# Fitting an antibody to the strands and turn of a Fervidicola ferrireducens protein

This site poses a problem of mixed chemistry. Its strands expose aromatic and aliphatic side chains among charged ones, and they border a glycine-rich turn that offers little besides backbone. A binder has to cover the nonpolar surface while leaving the polar groups with partners or access to water.

The target is the copper amine oxidase-like N-terminal domain-containing protein from Fervidicola ferrireducens, possibly one domain of it, and the binder is an antibody Fv. All structures and binding effects here are predicted by computation, not measured in a laboratory.

Target sequence: MGSQSARVKGKNITLPVSPMIVNKRAMIPVRLAGEALGLDVKWDSKNRMLAVSRESVSAVLKLNSPFMVKSPGGWVDLGVGPALKGGILFVPANFFKEMGFNVRWDSKLKTIEIF

Starting design: VH: EVQLVESGGGLIQPGGSLRLSCAASGLTLKNYNMSWVRQAPGKGLEWVSVILPNGKTFYADSVKGRFTISRDNSKNTLYLQMNSLRAEDTAVYYCAREDYPYNSWGQGTLVTVSS VL: DIQMTQSPSSLSASVGDRVTITCQASQDIGGLYNWYQQKPGKAPKLLIYDRSNLQTGVPSRFSGSGSGTDFTFTISSLQPEDIATYYCQQIGLGTLTFGQGTRLEIK

The predicted pose of the binder on its target:
Amino acid sequence: MGSQSARVKGKNITLPVSPMIVNKRAMIPVRLAGEALGLDVKWDSKNRMLAVSRESVSAVLKLNSPFMVKSPGGWVDLGVGPALKGGILFVPANFFKEMGFNVRWDSKLKTIEIF
Amino acid sequence: EVQLVESGGGLIQPGGSLRLSCAASGLTLKNYNMSWVRQAPGKGLEWVSVILPNGKTFYADSVKGRFTISRDNSKNTLYLQMNSLRAEDTAVYYCAREDYPYNSWGQGTLVTVSS
Amino acid sequence: DIQMTQSPSSLSASVGDRVTITCQASQDIGGLYNWYQQKPGKAPKLLIYDRSNLQTGVPSRFSGSGSGTDFTFTISSLQPEDIATYYCQQIGLGTLTFGQGTRLEIK
């Protein structure tokens, strides 16, 4: 019942845990989406820190904290923090806007598109 | 050209209150992370507080509960309300834009807390 | 919270010397690591942002490097106008921490 999908660079991704929306934010598996988008995703389980980078921008986040540090840039409040459910790391969809991607709701397909 | 101009410093007795202002030109304050940083005479830099574009705030432990950062978007002005002042709050107070590489600082305003 | 431990607290060097200042974070929590120069009576000036990026208008004799918990700031050939106090800074999630500073003097 909690399965939902997202399109990342035209590829469908099934969201493996429910609920998929937290505080009006769709939650996206960061490793699956990152692989499709060419992001480098590093998880430090000891410090509960997530580091995500691409050539033009990098970001650091902490589990269950809505704040990230982006370079170039600085502090950003995403509204909802990364979550770990069933061994899978999720980020809110607006995180991908901060990493330089377009994020759009497709009302016909009931999906989040990231491209 | 970005300019940040602090004002409102002065001499105050312990336990007193003071409000600092930072008037901005060349940037719209609400779009950026804005901070207060202080420097006691002959000492190093100490971060005090930050306000994010969405209005979220953070404080150093040394000032929590006593200081309040705020801004007035119509006046493009940042404030620091300082209550229950102590001798160790004596410092030059700078306002700064915490955006990298576009970091900007004001000239500072001196607050002296002495009986 | 993290602490940034800066070494040395002061140093004296001759014009033309290579100067190295180090900063150690108490934890590896990532974030931004910056270096500032502050001359007497002036606000701090950003020289290096995010470990190694030279700010526009800053002379190339200044450089930064490091990863994890250990960060280094270098002046390759010291000039008289480099007399200042230098600070490292870490910007973490909800916190901002400066090192205690290094006062640099010319012999």

Numbering runs sequentially along each chain and follows no antibody convention. Binder residues are marked heavy or light, and each mutant is built from and compared with the working design, the best one so far.

## The light-chain loops and the nonpolar strands

Given G to Y at light position 30, the model expects diminished binding. The glycine, in CDR-L1, has no steady contact, whereas tyrosine hydrogen-bonds to target D44 and lies against M49, A51 and V60. Light L32 also gains target V60, but light L93 loses target F67. The ring may win its contacts at the expense of the neighboring loop's fit, and glycine stays.

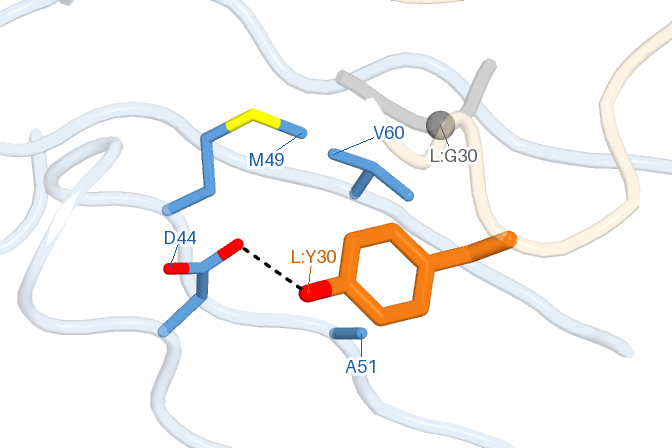
G to Y at light position 30, with the old residue in gray, the new side chain in orange and target D44, M49, A51 and V60 in blue. Dashes in these pictures mark polar contacts in a single prediction; the text counts only contacts that most of the models share.

The next mutant combines D to T at heavy position 99, D to G at light position 50 and L to E at light position 93, and its predicted binding is severely impaired. In the working design, heavy D99 grazes target G73, light D50 hydrogen-bonds to target S71, and light L93 rests among target M49, L61, K62, F67, M68 and V69. The mutant cannot be placed reliably on the target. A carboxylate in that largely nonpolar patch and the loss of a hydrogen-bonding side chain are both plausible costs, but neither is isolated.

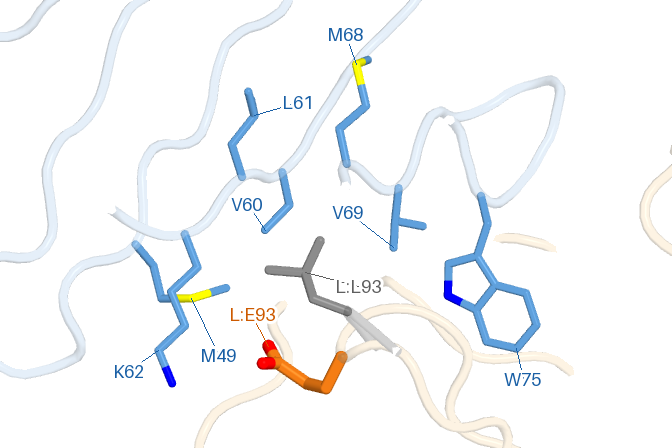
L to E at light position 93, overlaid on the earlier design's pose beside target M49, V60, L61, K62, M68, V69 and W75.

## The second loop of each chain

With K to S at heavy position 56, binding is expected to increase. In CDR-H2, the lysine lies against target F67 and forms a salt bridge with D77, and serine trades both for a hydrogen bond to D77. A salt bridge must pay for shedding water and ordering a flexible side chain, so a short hydroxyl may be the cheaper partner. This mutant becomes the working design.

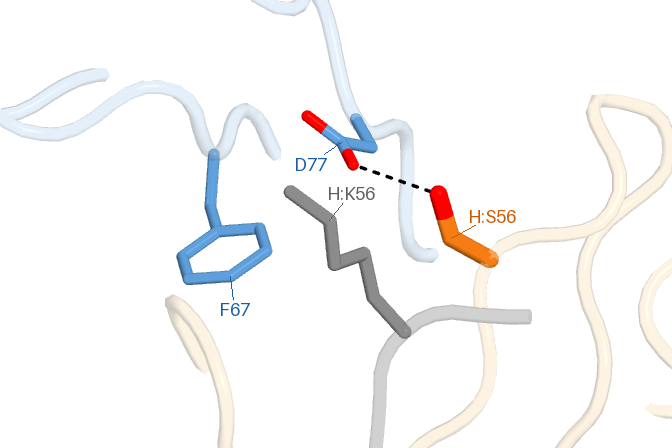
K to S at heavy position 56, with target F67 and D77.

For R to A at light position 51, predicted affinity is lower. Neither residue at this CDR-L2 position holds a steady contact with the target, so the contacts do not explain the loss. Arginine is retained.

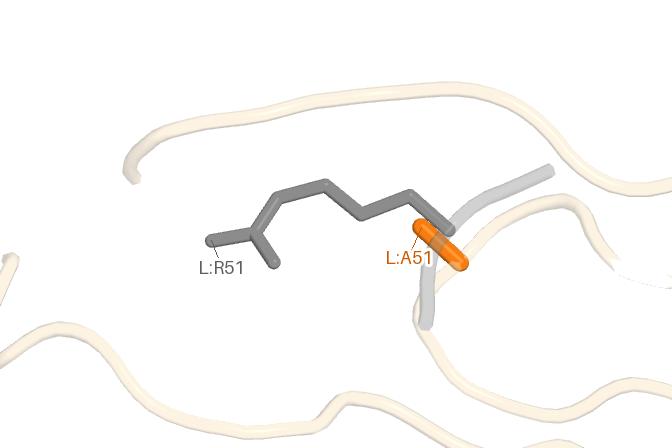
R to A at light position 51, with no target residue near enough to draw.

## Around target W75

Given L to V at heavy position 52, Y to W at heavy position 100 and G to P at light position 94, the model expects much weaker binding. Beforehand, heavy L52 leans on target D77, heavy Y100 pairs its backbone with that of target G73, and light G94 brushes target F67 and W75. No dependable bound structure emerges for the mutant. Proline could restrict CDR-L3, or tryptophan could crowd the turn, but the effects cannot be separated.

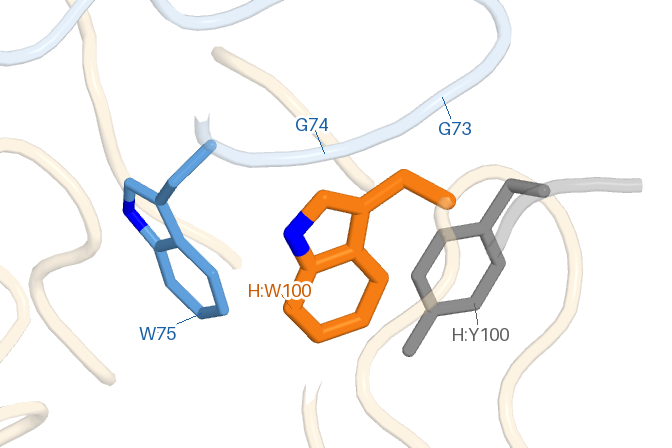
Y to W at heavy position 100, with target G73, G74 and W75.

The mutant with V to T at heavy position 50, L to I at heavy position 52 and G to H at light position 31 is predicted to bind less well. Threonine keeps valine's contact with target W75, and isoleucine touches W75 as well as D77. Light G31 skims target V60 and V69, while histidine skims only V60. Light L93 again loses target F67, which may contribute, as may placing a hydroxyl against the tryptophan ring. None of these mutations is kept.

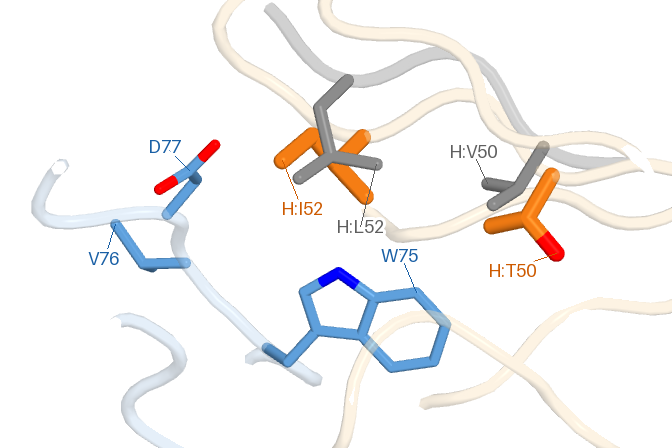
L to I at heavy position 52 and V to T at heavy position 50, with target W75, V76 and D77.

Once Y to D at heavy position 102, I to R at light position 91 and G to L at light position 92 are made together, binding is expected to rise. The two original CDR-L3 residues only graze target V69 and W75. Light R91 now hydrogen-bonds to the backbone of target K70 and G73, lies against W75 and bonds to it through its own backbone. Light L92 reaches target V60, while heavy position 102 has no steady contact in either form.

Elsewhere, heavy N33 gains target W75 and heavy L52 gains target F67. Heavy F58, light L32 and light L93 lose target W75, S71 and V60 respectively, and light D28 comes near the like charge of target D44. Arginine's several hydrogen-bond donors plausibly suit the turn's exposed carbonyls, although this mutant cannot apportion the credit. All three mutations enter the working design.

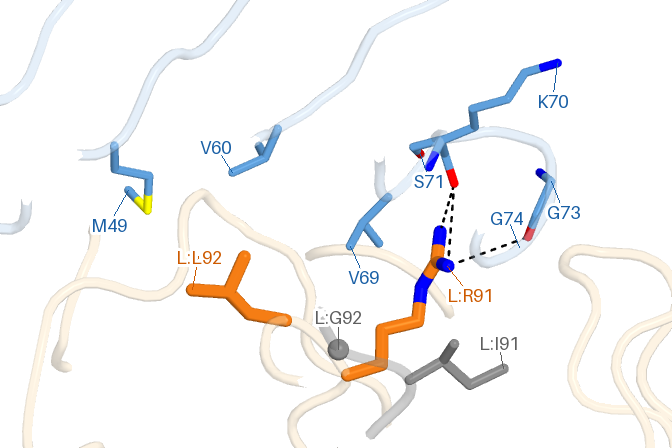
I to R at light position 91 and G to L at light position 92, with target M49, V60, V69, K70, S71, G73 and G74.

## The turn at target P72 to G74

With N to T at heavy position 54, P to E at heavy position 101 and G to P at light position 30, computed affinity is lower. Heavy T54 still touches target D77 but lacks asparagine's hydrogen bond to it. Heavy E101 firms up a faint contact with target P72, light P30 does likewise with target M49 and V60, and heavy F58 regains target W75. However, heavy Y100 loses its backbone bond to target G73, perhaps because the adjacent proline helps shape CDR-H3. The added packing apparently does not repay the lost hydrogen bonds, and the mutant is set aside.

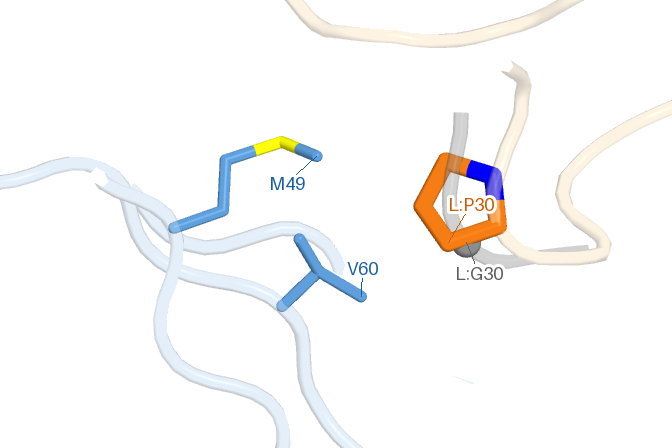
G to P at light position 30, with target M49 and V60.

Given D to K at heavy position 99 alone, the model expects greatly diminished binding. The aspartate sits against target G73, and the lysine mutant has no trustworthy placement. A longer side chain may not fit beside the turn, or the acid may be needed to organize the binder's own loops. Either reading agrees with the earlier mutant carrying threonine here.

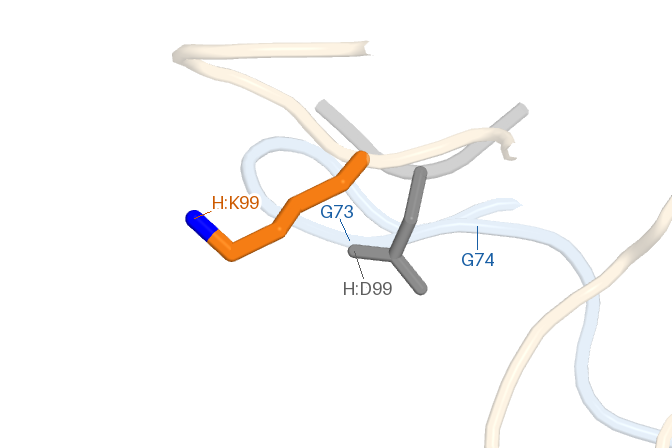
D to K at heavy position 99, with target G73 and G74.

The mutant combining Y to S at heavy position 100, Q to D at light position 27 and D to K at light position 50 is strongly impaired in predicted binding. The original residues supply, respectively, the backbone bond to target G73, a faint touch on N47 and K62, and a hydrogen bond and packing at S71. The mutant's bound geometry is too uncertain to read. Both mutants that replace light D50 fare very poorly, which suggests a role for it, though each carries other mutations.

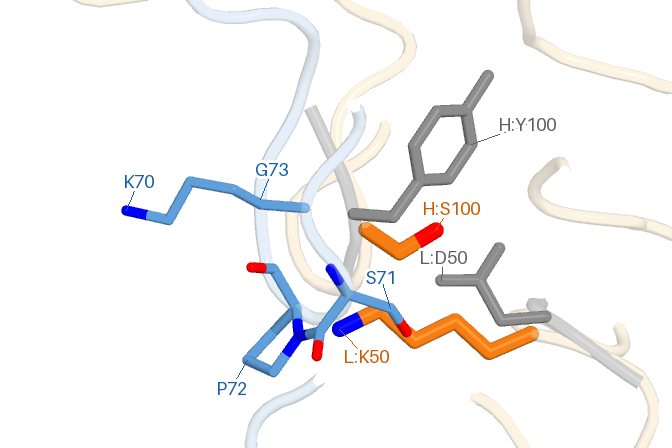
D to K at light position 50 and Y to S at heavy position 100, overlaid on the earlier design's pose beside target K70, S71, P72 and G73.

Once R to I at light position 91 restores the starting residue, binding is expected to fall sharply. Isoleucine's side chain cannot reproduce arginine's bonds to the backbone of target K70 and G73, and without a reliable complex the fate of the W75 contacts is unknown. This reversion isolates light R91 as important to the working design. The starting design does dock with isoleucine, so the size of the loss probably depends on the mutations adopted since.

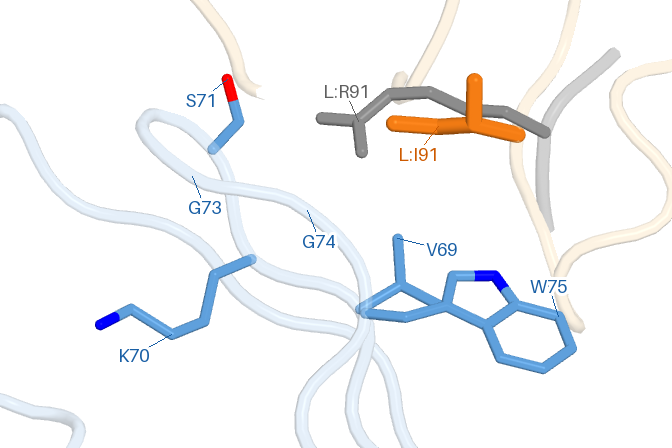
R to I at light position 91, with target V69, K70, S71, G73, G74 and W75.

For Y to H at heavy position 100, P to W at heavy position 101 and Q to L at light position 27, predicted affinity is far lower. In the working design, heavy Y100 bonds to the backbone of target G73, heavy P101 just reaches target P72, and light Q27 grazes target N47 and K62. The mutant settles into no convincing arrangement. Replacing proline with a bulky indole could reshape CDR-H3, though the other mutations may share the cost.

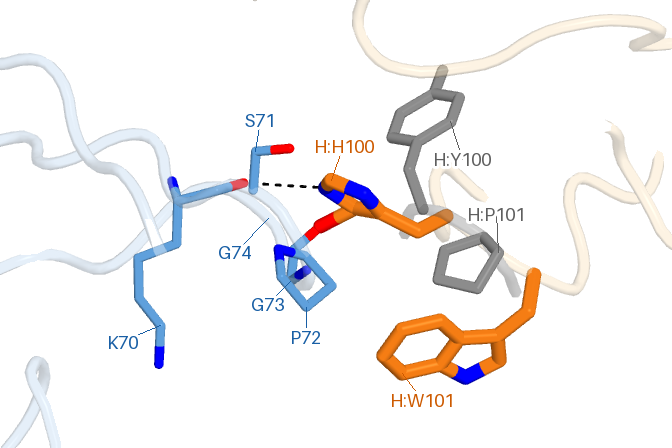
Y to H at heavy position 100 and P to W at heavy position 101, with target K70 through G74.

Given D to N at heavy position 99 and R to A at light position 91, the model expects much poorer binding. Heavy D99 rests on target G73 and light R91 engages target K70, G73 and W75, but no contacts can be assigned to their replacements. Losing arginine could be enough by itself, as the reversion shows, so this mutant says little about asparagine. The working design keeps both residues.

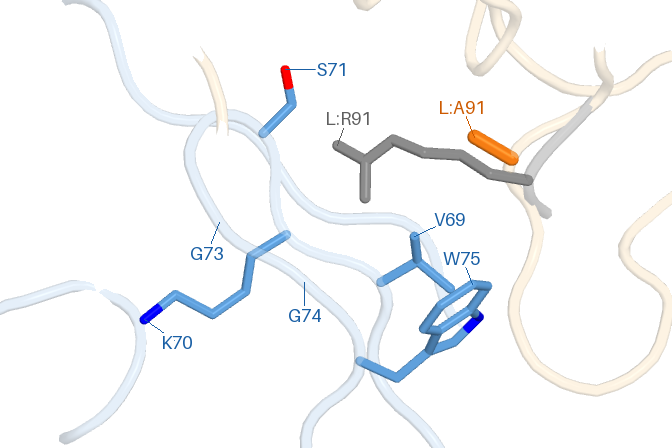
R to A at light position 91, overlaid on the earlier design's pose beside target V69, K70, S71, G73, G74 and W75.

## The face formed by target F67, W75 and D77

The mutant with L to P at heavy position 52 has impaired binding in the model. Leucine spans target F67 and W75, while proline touches only W75, and light R91 loses its backbone hydrogen bond to that tryptophan. Proline's shorter reach and constrained backbone may shift how both chains meet this face. Leucine stays.

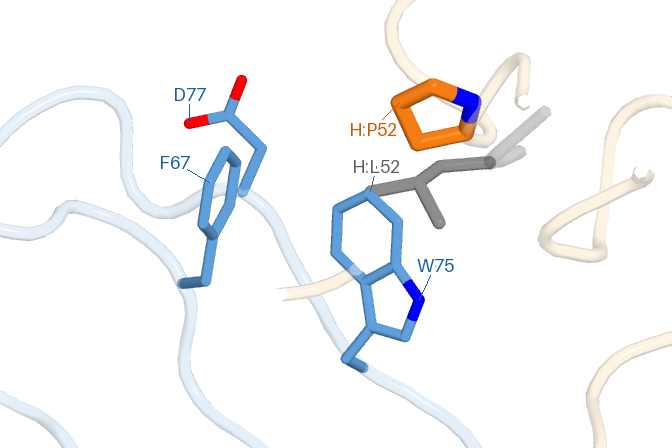
L to P at heavy position 52, with target F67, W75 and D77.

With F to L at heavy position 58 and L to P at light position 93, binding is expected to increase. Heavy F58 touches target F67, whereas leucine reaches both F67 and W75. Light L93 by now rests only on target K62, and proline instead covers F67, M68 and V69. Heavy S56 gains packing against target D77 and light Q27 against target N47, while light D50 loses its packing against target S71. The compact nonpolar residues may seat more closely on the strands, although their shares are unresolved. Both mutations are carried forward.

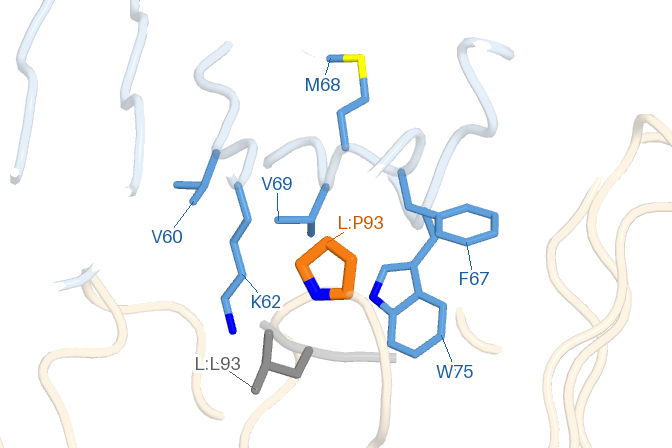
L to P at light position 93, with target V60, K62, F67, M68, V69 and W75.

For S to R at heavy position 56, Y to V at heavy position 100 and G to Y at light position 30, predicted affinity is about the same. Arginine exchanges serine's hydrogen bond and packing at target D77 for a salt bridge there and contact with F67. Valine preserves the backbone bond to target G73, so that bond does not require tyrosine. Light Y30, where glycine has no steady contact, hydrogen-bonds to target D44 and lies against D44, M49 and V60. Heavy W47 gains target W75, but heavy N33 and L52 lose their packing against it, as does heavy N54 against target D77. Gains and losses may cancel, and the working design is unchanged.

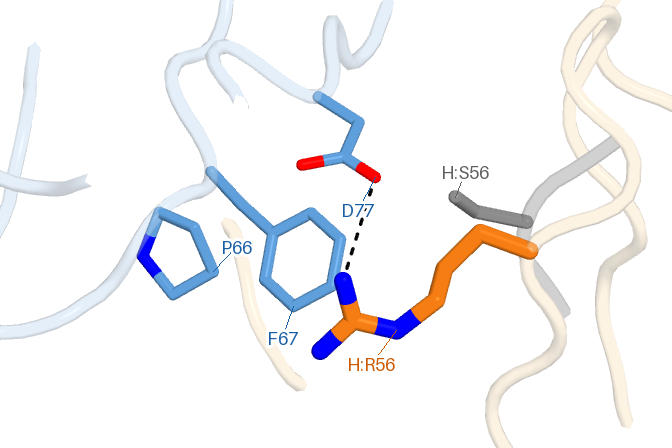
S to R at heavy position 56, with target P66, F67 and D77.

## The whole interface

The best design overall carries K to S at position 56, F to L at position 58 and Y to D at position 102 in the heavy chain. Its light chain carries I to R at position 91, G to L at position 92 and L to P at position 93. It is predicted to bind far better than the starting design, and its interface is modelled with confidence.

Final design: VH: EVQLVESGGGLIQPGGSLRLSCAASGLTLKNYNMSWVRQAPGKGLEWVSVILPNGSTLYADSVKGRFTISRDNSKNTLYLQMNSLRAEDTAVYYCAREDYPDNSWGQGTLVTVSS VL: DIQMTQSPSSLSASVGDRVTITCQASQDIGGLYNWYQQKPGKAPKLLIYDRSNLQTGVPSRFSGSGSGTDFTFTISSLQPEDIATYYCQQRLPGTLTFGQGTRLEIK

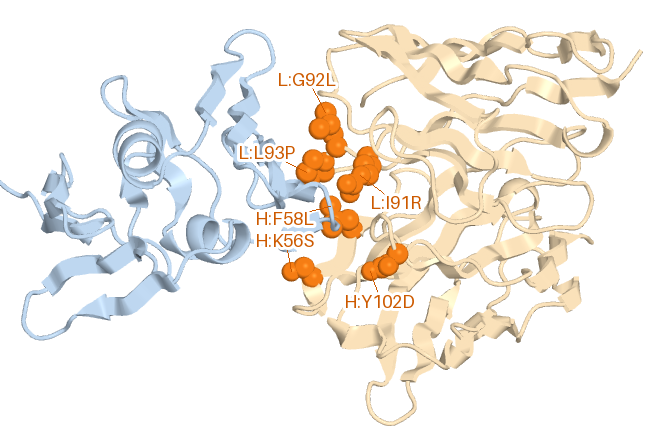
The final complex, with the target in pale blue, the binder in pale orange and side chains that differ from the start as orange spheres.

The predictions favor a binder that hydrogen-bonds to the backbone of the target's turn and surrounds F67 and W75 with nonpolar side chains. The clearest preferences are arginine at light position 91 and aspartate at heavy position 99, each supported by a single mutation. Around them, the backbone of heavy position 100 bonds to target G73, heavy N33 to the backbone of target W75, and light D50 to target S71.

On the strands, the predictions favor aliphatic residues of moderate size. Heavy V50, L52 and L58 and light L96 enclose target W75, while light L32, L92 and P93 together cover target M49, V60 and F67 through V69. Target D77 appears well served by the small neutral donors heavy N54 and S56, with no evident advantage from a salt bridge.

The mutations to avoid, by prediction, are loss of light R91 or R51, lysine at heavy position 99 and proline at heavy position 52. Replacing light D50 or heavy P101, or putting an acid at light position 93, also looks unfavorable, though only in combined mutants. Larger residues at light position 30 add contacts without a predicted gain in any mutant, so extra contact at the edge should be weighed against any loosening around target F67 and W75.